# Side-chain replacements in a nanobody designed against a DUF6527 family protein

The target was a DUF6527 family protein from Flavobacteriaceae, or possibly one domain of it.

Target sequence: MRALRNIIQNISTHFPWNRYTFRYVEDIPEYPARRILYIVGSIKSSWLLFFKCPCGCDKVIHLNLMEDESPRWSYTMIRNRVNIAPSIHRLKGCKSHFWIKKGRIIWCFH

Starting nanobody, numbered sequentially rather than by an antibody scheme: QVQLVESGGGLVQAGGSLRLSCAASGFTFSVWRMEWYRQAPGKEREGIAVIRDSGHGTRYADSVKGRFTISRDNAKNTVYLQMNSLKPEDTAVYYCNVAKVPSPDELEEYWGQGTQVTVSA

Folding the sequences together gives this model.
Amino acid sequence: MRALRNIIQNISTHFPWNRYTFRYVEDIPEYPARRILYIVGSIKSSWLLFFKCPCGCDKVIHLNLMEDESPRWSYTMIRNRVNIAPSIHRLKGCKSHFWIKKGRIIWCFH
Amino acid sequence: QVQLVESGGGLVQAGGSLRLSCAASGFTFSVWRMEWYRQAPGKEREGIAVIRDSGHGTRYADSVKGRFTISRDNAKNTVYLQMNSLKPEDTAVYYCNVAKVPSPDELEEYWGQGTQVTVSA
């Protein structure tokens, strides 16, 4: 009963949103929250974006935003929702491959 | 071995200026971006500026934009932070940092030991 109850609580409808929100950070959190895209810098002048992997493994993904380095990502905002390009493909761990469009995770399959 | 050594901190009155330096060694400085962070007492570390490896291409946090200028001299393996119009809120330990993001799974980073900046009212 305890294990089943924990499983039910873990899959409960405490998911009010299927979307990532974002924050520009002046203070770098020691423990990032799930489903938040953290953008280091300012609206027109940012250089790093990080967030917890959407697969639930708690690995923190880091994306370079500087155009002079490779690999490089960019983001745009439409109606307060973040789009990230290109897709994100992890090379280790869960090896997840996905897009972030309008704050939502769009999984890639091969 | 990568080393980053900050200098130029000190005590300054509000409205004053300071120039911080970060001397780098143990890696190919000219192909890495350089960053400045700061940490005020009781606060988490704040990213404040970044400069591209070429020296062209800078980004700033809103809290310092227009007052601070990051620059680099690749011949001297040194990155600088010119801080003007200093405020008491700028009081912090200032760290230079070098970072590379080879993949979404990896962050390679090295930090200096920091230099104290104290801005009195």

All structures and outcomes below are computational predictions, and none was checked by experiment.

## 1. L107F

Replacing Leu107 in the nanobody's CDR3 with phenylalanine gave a variant that ranked far higher than the starting design. Leucine had rested against the target's His62 alone, whereas the aromatic ring also reached Ile28 and Leu48. Covering more of this largely nonpolar patch probably outweighed a lost contact between framework Glu44 and target Pro29. The replacement was carried forward.

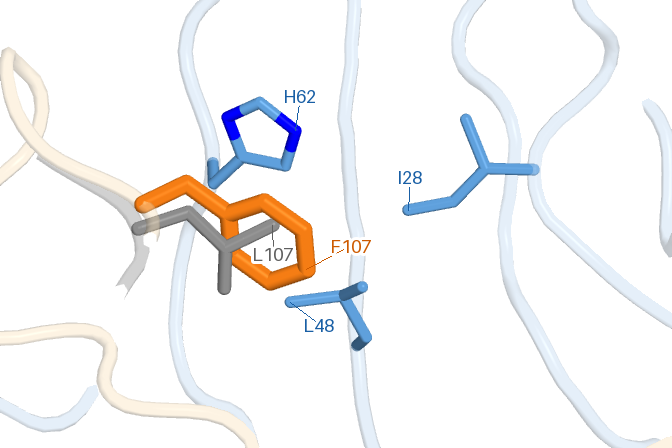
L107F beside target Ile28, Leu48 and His62, with the old side chain in gray, the new one in orange and target residues in blue. Dashes in these pictures mark polar contacts in a single prediction; the discussion ignores those that don't recur across predictions.

## 2. S103Y

The CDR3 replacement S103Y ranked far lower than the best design so far. Ser103 had only grazed the target's His62 and Pro71, and with tyrosine there the complex could not be modelled reliably. The ring may have been too bulky for the site, although no contacts were available to confirm this. Serine was retained.

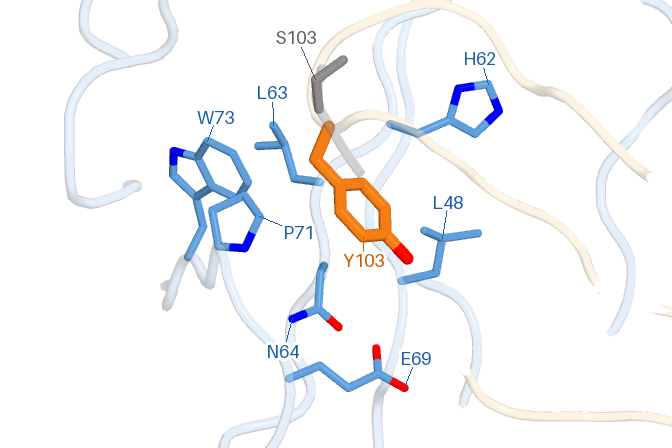
S103Y near target residues including His62, Asn64, Pro71 and Trp73.

## 3. E46K and V50M

Combining E46K in the framework with V50M in CDR2 also ranked far lower. Lysine removed a like-charge pairing with the target's Glu26 and additionally touched Asp27, while methionine kept valine's contacts with target Trp47 and Met66. However, nanobody Arg33 lost its hydrogen bond to the Trp47 backbone. The longer methionine may have disturbed that region, but the two effects could not be separated, and both replacements were dropped.

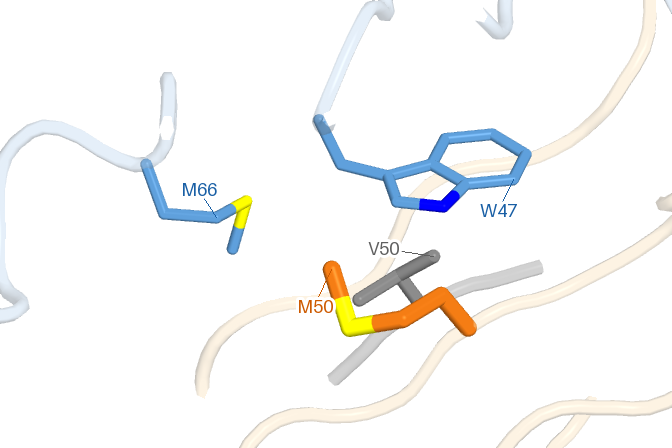
V50M beside target Trp47 and Met66.

## 4. D53S and E109R

With D53S in CDR2 and E109R in CDR3, the design ranked higher. Neither original residue had made a steady contact with the target. Arg109 now formed a salt bridge with target Asp27, Ser53 lightly touched Asp68, and nanobody Arg33 gained a backbone hydrogen bond with Glu69. Both changes removed negative charge near acidic target loops, a plausible reason for their joint benefit. This variant became the best design so far.

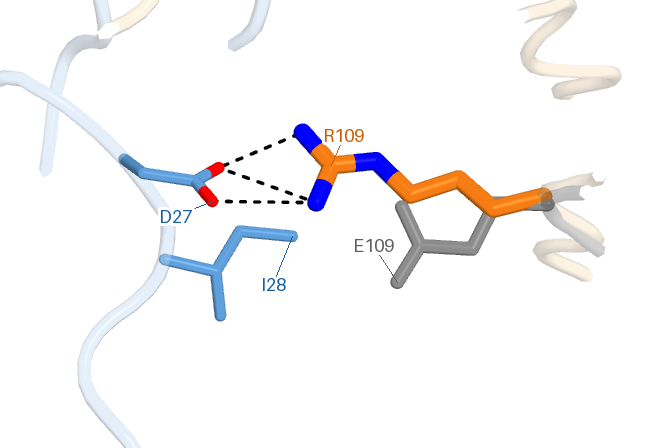
E109R beside target Asp27 and Ile28.

## 5. S103D and D105N

The CDR3 pair S103D and D105N ranked far lower and was discarded. Ser103 had been at the margin of contact, but Asp105 had formed a salt bridge with target Arg90 and hydrogen bonds to the backbone of Leu91 and Lys92. The variant yielded no dependable binding geometry, so it was unclear whether adding a charge at 103 or removing one at 105 mattered more.

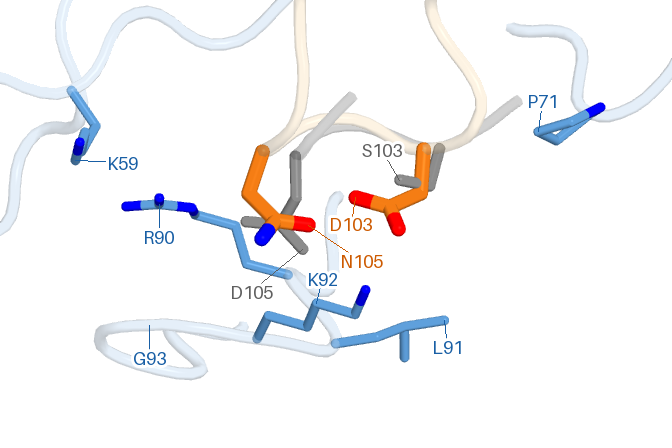
D105N and S103D near target residues including Pro71, Arg90, Leu91 and Lys92.

## 6. E106D and F107R

A far lower rank followed E106D and F107R, both in CDR3. The shorter Asp106 preserved the salt bridge with target Lys92. Arg107 still touched target His62 but lost Ile28 and Leu48, and nanobody Arg33 and Tyr37 lost their hydrogen bonds to target Trp47. A charged side chain on the nonpolar patch was the likelier cause, though it was not tested alone. Neither change was kept.

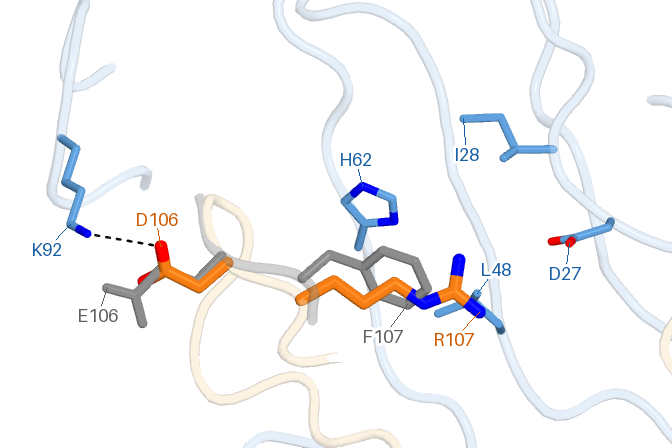
F107R and E106D with target Asp27, Ile28, Leu48, His62 and Lys92.

## 7. S103N

S103N left the ranking essentially unchanged. Asparagine lay against target Leu91, in place of serine's glancing contacts with His62 and Pro71. This CDR3 position thus accepted a modest, neutral side chain without benefiting from it, and serine stayed.

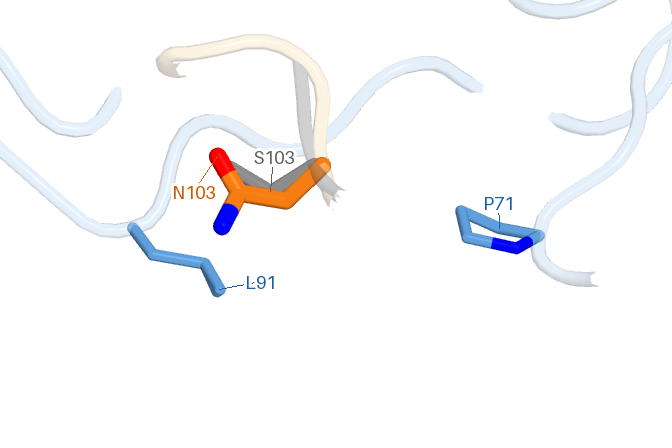
S103N with target Pro71 and Leu91.

## 8. R109V

On its own, the CDR3 replacement R109V ranked far lower. Valine could not form the salt bridge with target Asp27, and the nanobody shifted on the target. Its Arg33 and Phe107 now leaned on target Trp47, but Arg33 lost its hydrogen bonds to Asn64 and the Trp47 backbone. The Arg109 salt bridge therefore appeared to help hold the whole nanobody in position, and arginine was kept.

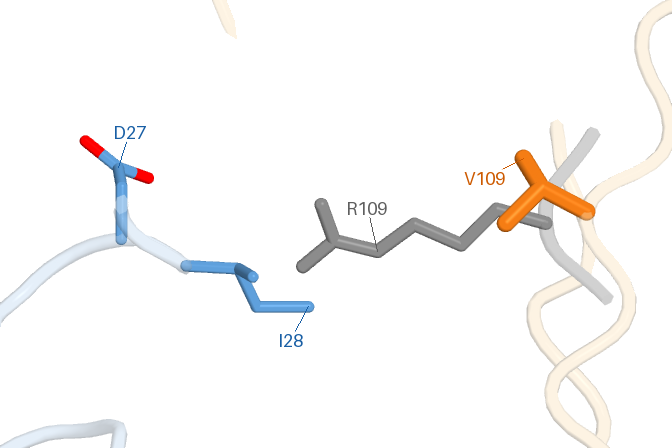
R109V near target Asp27 and Ile28.

## 9. I51Y and R109K

The variant carrying I51Y in CDR2 and R109K in CDR3 ranked lower. Tyr51 lost isoleucine's faint contact with target Met66. Lys109 kept the positive charge but only brushed target Asp27, suggesting that arginine's reach and broad guanidinium group mattered too. Nanobody Arg33 also lost contacts with target Glu69, and Tyr37 its hydrogen bond to Trp47. Either replacement could have contributed, and neither was adopted.

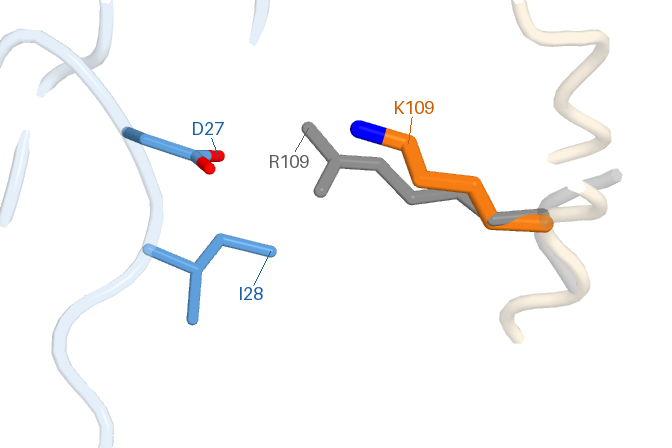
R109K near target Asp27 and Ile28.

## 10. G47R and E106V

Together, G47R in the framework and E106V in CDR3 lowered the rank. Gly47 had shared a backbone-to-backbone hydrogen bond with target Glu26, whereas arginine bonded to the backbone of Ser45. Valine could not maintain the salt bridge with target Lys92, and nanobody Arg33 lost its hydrogen bonds to Trp47 and Asn64. With polar contacts lost at several sites, no single cause could be assigned. The pair was dropped.

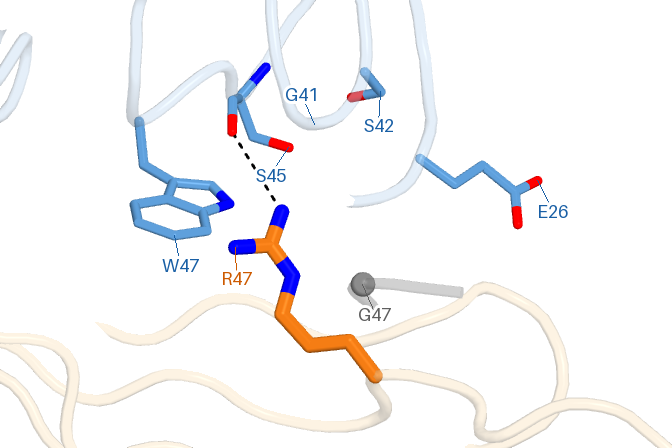
G47R near target residues including Glu26, Ser45 and Trp47.

## 11. V50A

Shortening Val50 in CDR2 to alanine ranked far lower. Valine had nestled against the target's Trp47 and Met66, and alanine made steady contact with neither. Nanobody Arg33 and Ala99 moved against Trp47, while Arg33 lost its hydrogen bonds to that residue's backbone and to Asn64. Valine, which was retained, seemed to provide a nonpolar fit on which the surrounding polar contacts depended.

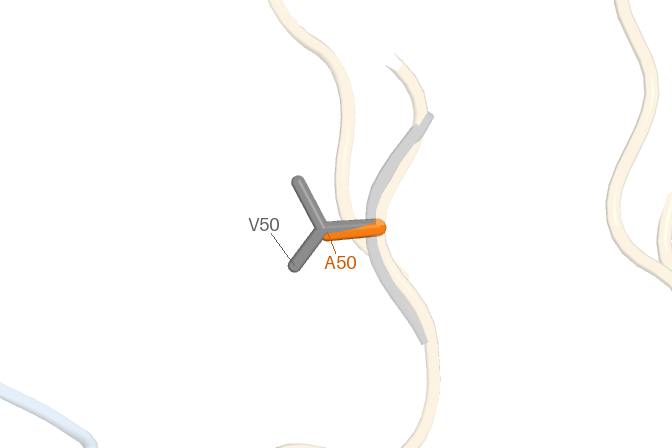
V50A, with the old binder overlaid on the new pose and no target residue near enough to be drawn.

## 12. F29R and R52S

F29R in CDR1 and R52S in CDR2 produced a higher-ranking design. Position 29 had no steady target contact before or after. Arg52 had lain along target Met66 to Asp68 and formed a salt bridge with Glu67, whereas serine hydrogen-bonded to Asp68 and touched Glu69. Nanobody Ser53 and Gly57 gained backbone hydrogen bonds with Glu69 and Asp68, respectively, while Arg33 lost its own with Glu69.

The smaller side chain may have let CDR2 settle closer to the acidic loop, although a contribution from Arg29 could not be excluded. Both replacements entered the best design so far.

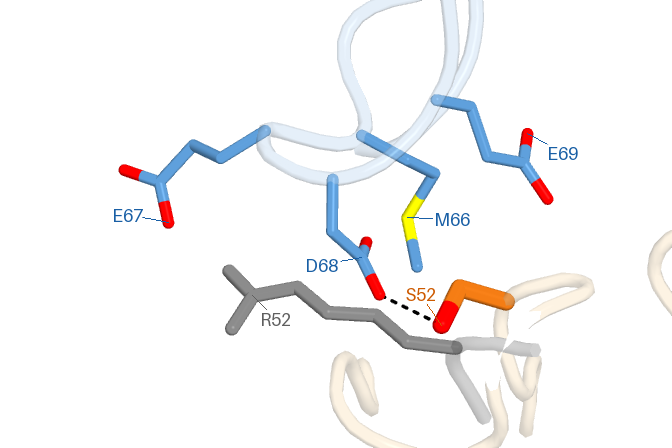
R52S beside target Met66, Glu67, Asp68 and Glu69.

## 13. P102H and F107L

The CDR3 replacements P102H and F107L ranked about level with the best design so far. Histidine, like proline, only skimmed target Pro71, and leucine again reached His62 without Ile28 or Leu48. Nanobody Lys100 gained a hydrogen bond to the backbone of target Ser70, while Val101 lost Leu48 and His62 and Arg33 lost its salt bridge with Glu69. These contacts did not explain why removing phenylalanine cost so little here, given its earlier benefit. The pair was not adopted.

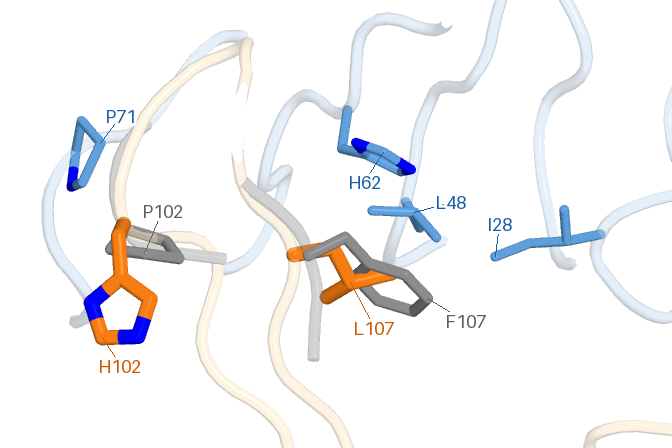
F107L and P102H with target Ile28, Leu48, His62 and Pro71.

## 14. G47Y and D105S

The rank fell with G47Y in the framework and D105S in CDR3. Tyr47 kept a backbone hydrogen bond with target Glu26 and added contacts with Ser45 and Trp47, but nanobody Arg33 and Tyr37 lost their hydrogen bonds to Trp47. Ser105 hydrogen-bonded to target Arg90, giving up the salt bridge and the bonds to the Leu91 and Lys92 backbone. Crowding around Trp47, weaker anchoring of CDR3, or both may have been responsible. Neither replacement was kept.

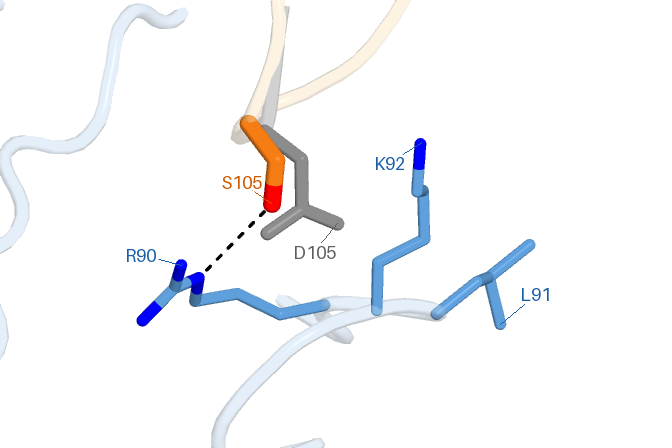
D105S beside target Arg90, Leu91 and Lys92.

## 15. P102R and D105Q

Introducing P102R and D105Q into CDR3 made little difference to the rank. Arg102 remained at the fringe of target Pro71. Gln105 lay against target Arg90 without aspartate's salt bridge or hydrogen bonds, and nanobody Arg33 and Val101 also lost contacts. No new contact accounted for this tolerance, which indicated that Asp105 was not indispensable in this combination. The best design so far was unchanged.

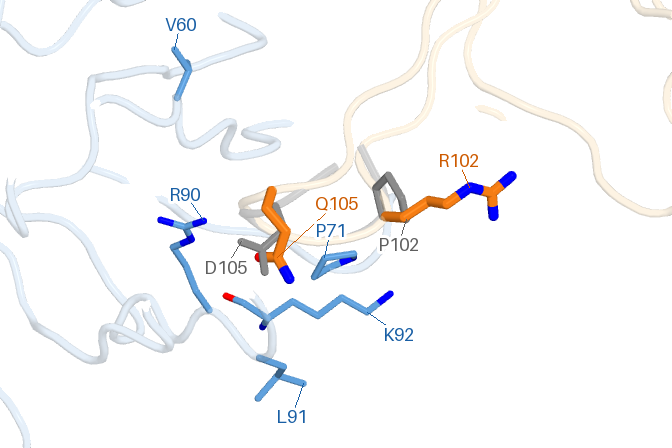
D105Q and P102R near target residues including Pro71, Arg90, Leu91 and Lys92.

## 16. P104I

P104I in CDR3 ranked about the same. Isoleucine preserved proline's backbone-to-backbone hydrogen bond with target His62 and its contacts with Trp73 and Ile88, exchanging Leu63 for Ile61, His89 and Arg90. Nanobody Pro102 took over Leu48 and His62 from Val101, and Asp105 lost its hydrogen bond to the Leu91 backbone. The gains and losses apparently balanced, and proline remained.

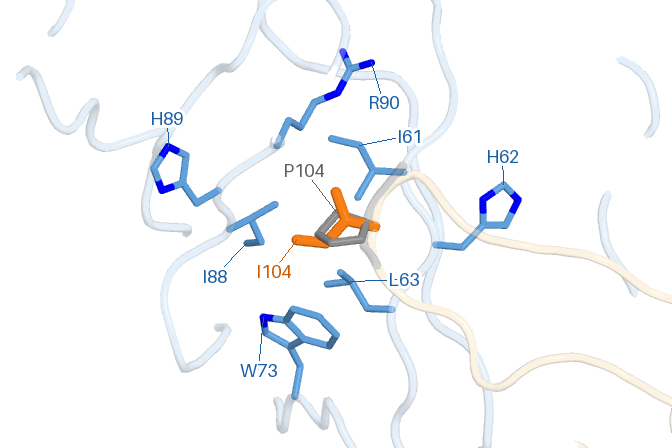
P104I among target residues including His62, Leu63, Trp73 and Ile88.

## 17. S53N and K100R

No clear change in rank came from S53N in CDR2 and K100R in CDR3. Asn53 kept the backbone hydrogen bond with target Glu69 and added some contact with that residue, while position 100 still had no steady partner. A bond made through the backbone would be expected to survive such a mild exchange. The pair was not carried forward.

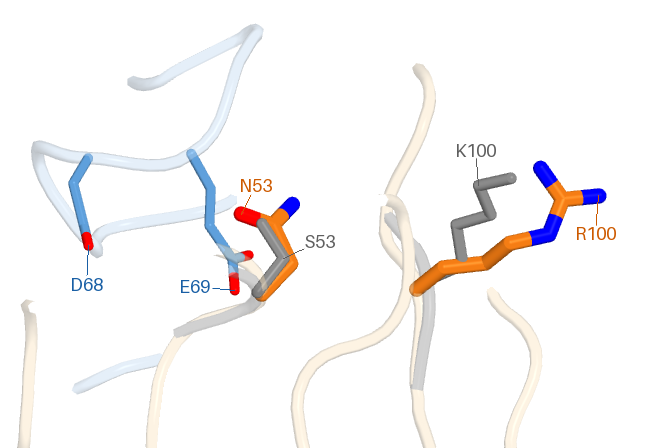
S53N and K100R, shown with target Asp68 and Glu69.

## 18. S52R and S54T

The CDR2 pair S52R and S54T ranked lower and was set aside. Both serines had hydrogen-bonded to target Asp68. Arg52 instead formed a salt bridge with Glu67, and Thr54 had no steady contact. The nanobody shifted, its Arg33 trading hydrogen bonds with target Trp47 and Asn64 for bonds with Ser45. This supported a preference for small polar residues opposite Asp68, without isolating either position.

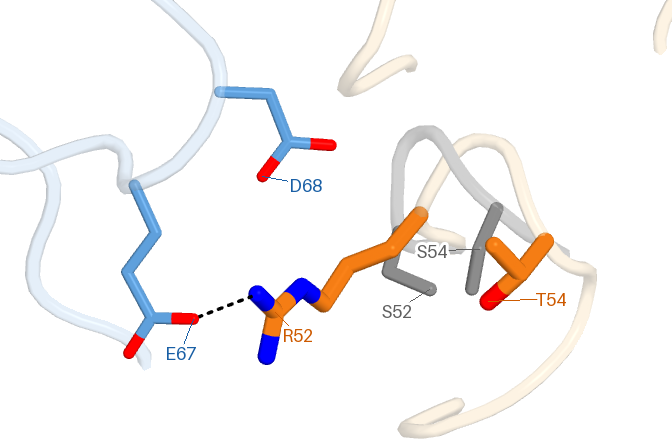
S52R and S54T near target Glu67 and Asp68, with the old binder overlaid on the new pose.

## 19. D105Y and R109W

Two aromatic replacements in CDR3, D105Y and R109W, ranked lower. Tyr105 occupied the target site formed by Leu63, Trp73 and Ile88 and bonded to the His62 backbone, as Pro104 had done. Trp109 covered Ile28, Leu48 and His62, previously the partners of Phe107. The loop thus appeared to have slipped in register, refilling sites it already used while losing the salt bridges with target Arg90 and Asp27. Neither replacement was retained.

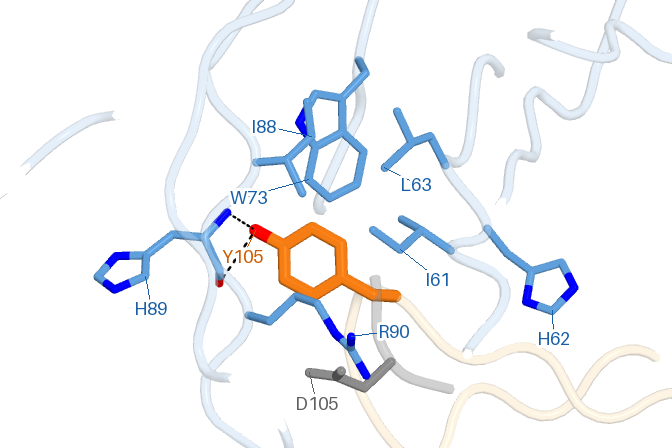
D105Y among target residues including His62, Leu63, Trp73, Ile88 and Arg90.

## The best design and what the target favored

The best design overall was variant 12, which carried F29R, R52S, D53S, L107F and E109R. It ranked far higher than the starting nanobody, and its interface was predicted with confidence.

Final sequence: QVQLVESGGGLVQAGGSLRLSCAASGFTRSVWRMEWYRQAPGKEREGIAVISSSGHGTRYADSVKGRFTISRDNAKNTVYLQMNSLKPEDTAVYYCNVAKVPSPDEFERYWGQGTQVTVSA

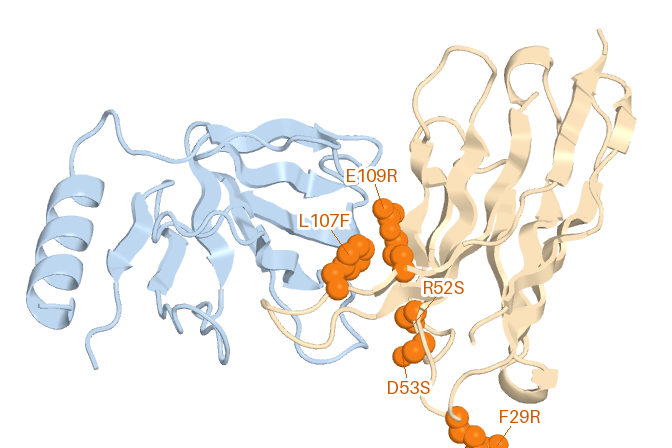
The final complex, with the target in pale blue, the nanobody in pale orange and side chains that differ from the start as orange spheres.

The predictions favored well-fitting nonpolar side chains at three sites. Nanobody Val50 suited target Trp47 and Met66. Phe107 spanned Ile28, Leu48 and His62, although leucine was tolerated alongside P102H. Proline or isoleucine at 104 filled the site by Trp73 and Ile88 while hydrogen-bonding to the His62 backbone.

Around these sites, the predictions favored arginine at 109 opposite target Asp27, and small polar residues at 52 to 54 along Asp68 and Glu69. Nanobody Arg33 linked target Trp47, Asn64 and Glu69, and Arg59 paired with Glu67, though neither arginine was varied. Acidic residues at 105 and 106 complemented target Arg90 and Lys92, with glutamine at 105 tolerated in one combination.

The clearest changes to avoid were alanine at 50, tyrosine at 103 and valine at 109. On the weaker evidence of paired replacements, the predictions also disfavored arginine at 107 and large side chains in place of Gly47. Many lower-ranking variants lost the hydrogen bonds from Arg33 or Tyr37 to target Trp47, so preserving these appeared more useful than adding contacts elsewhere.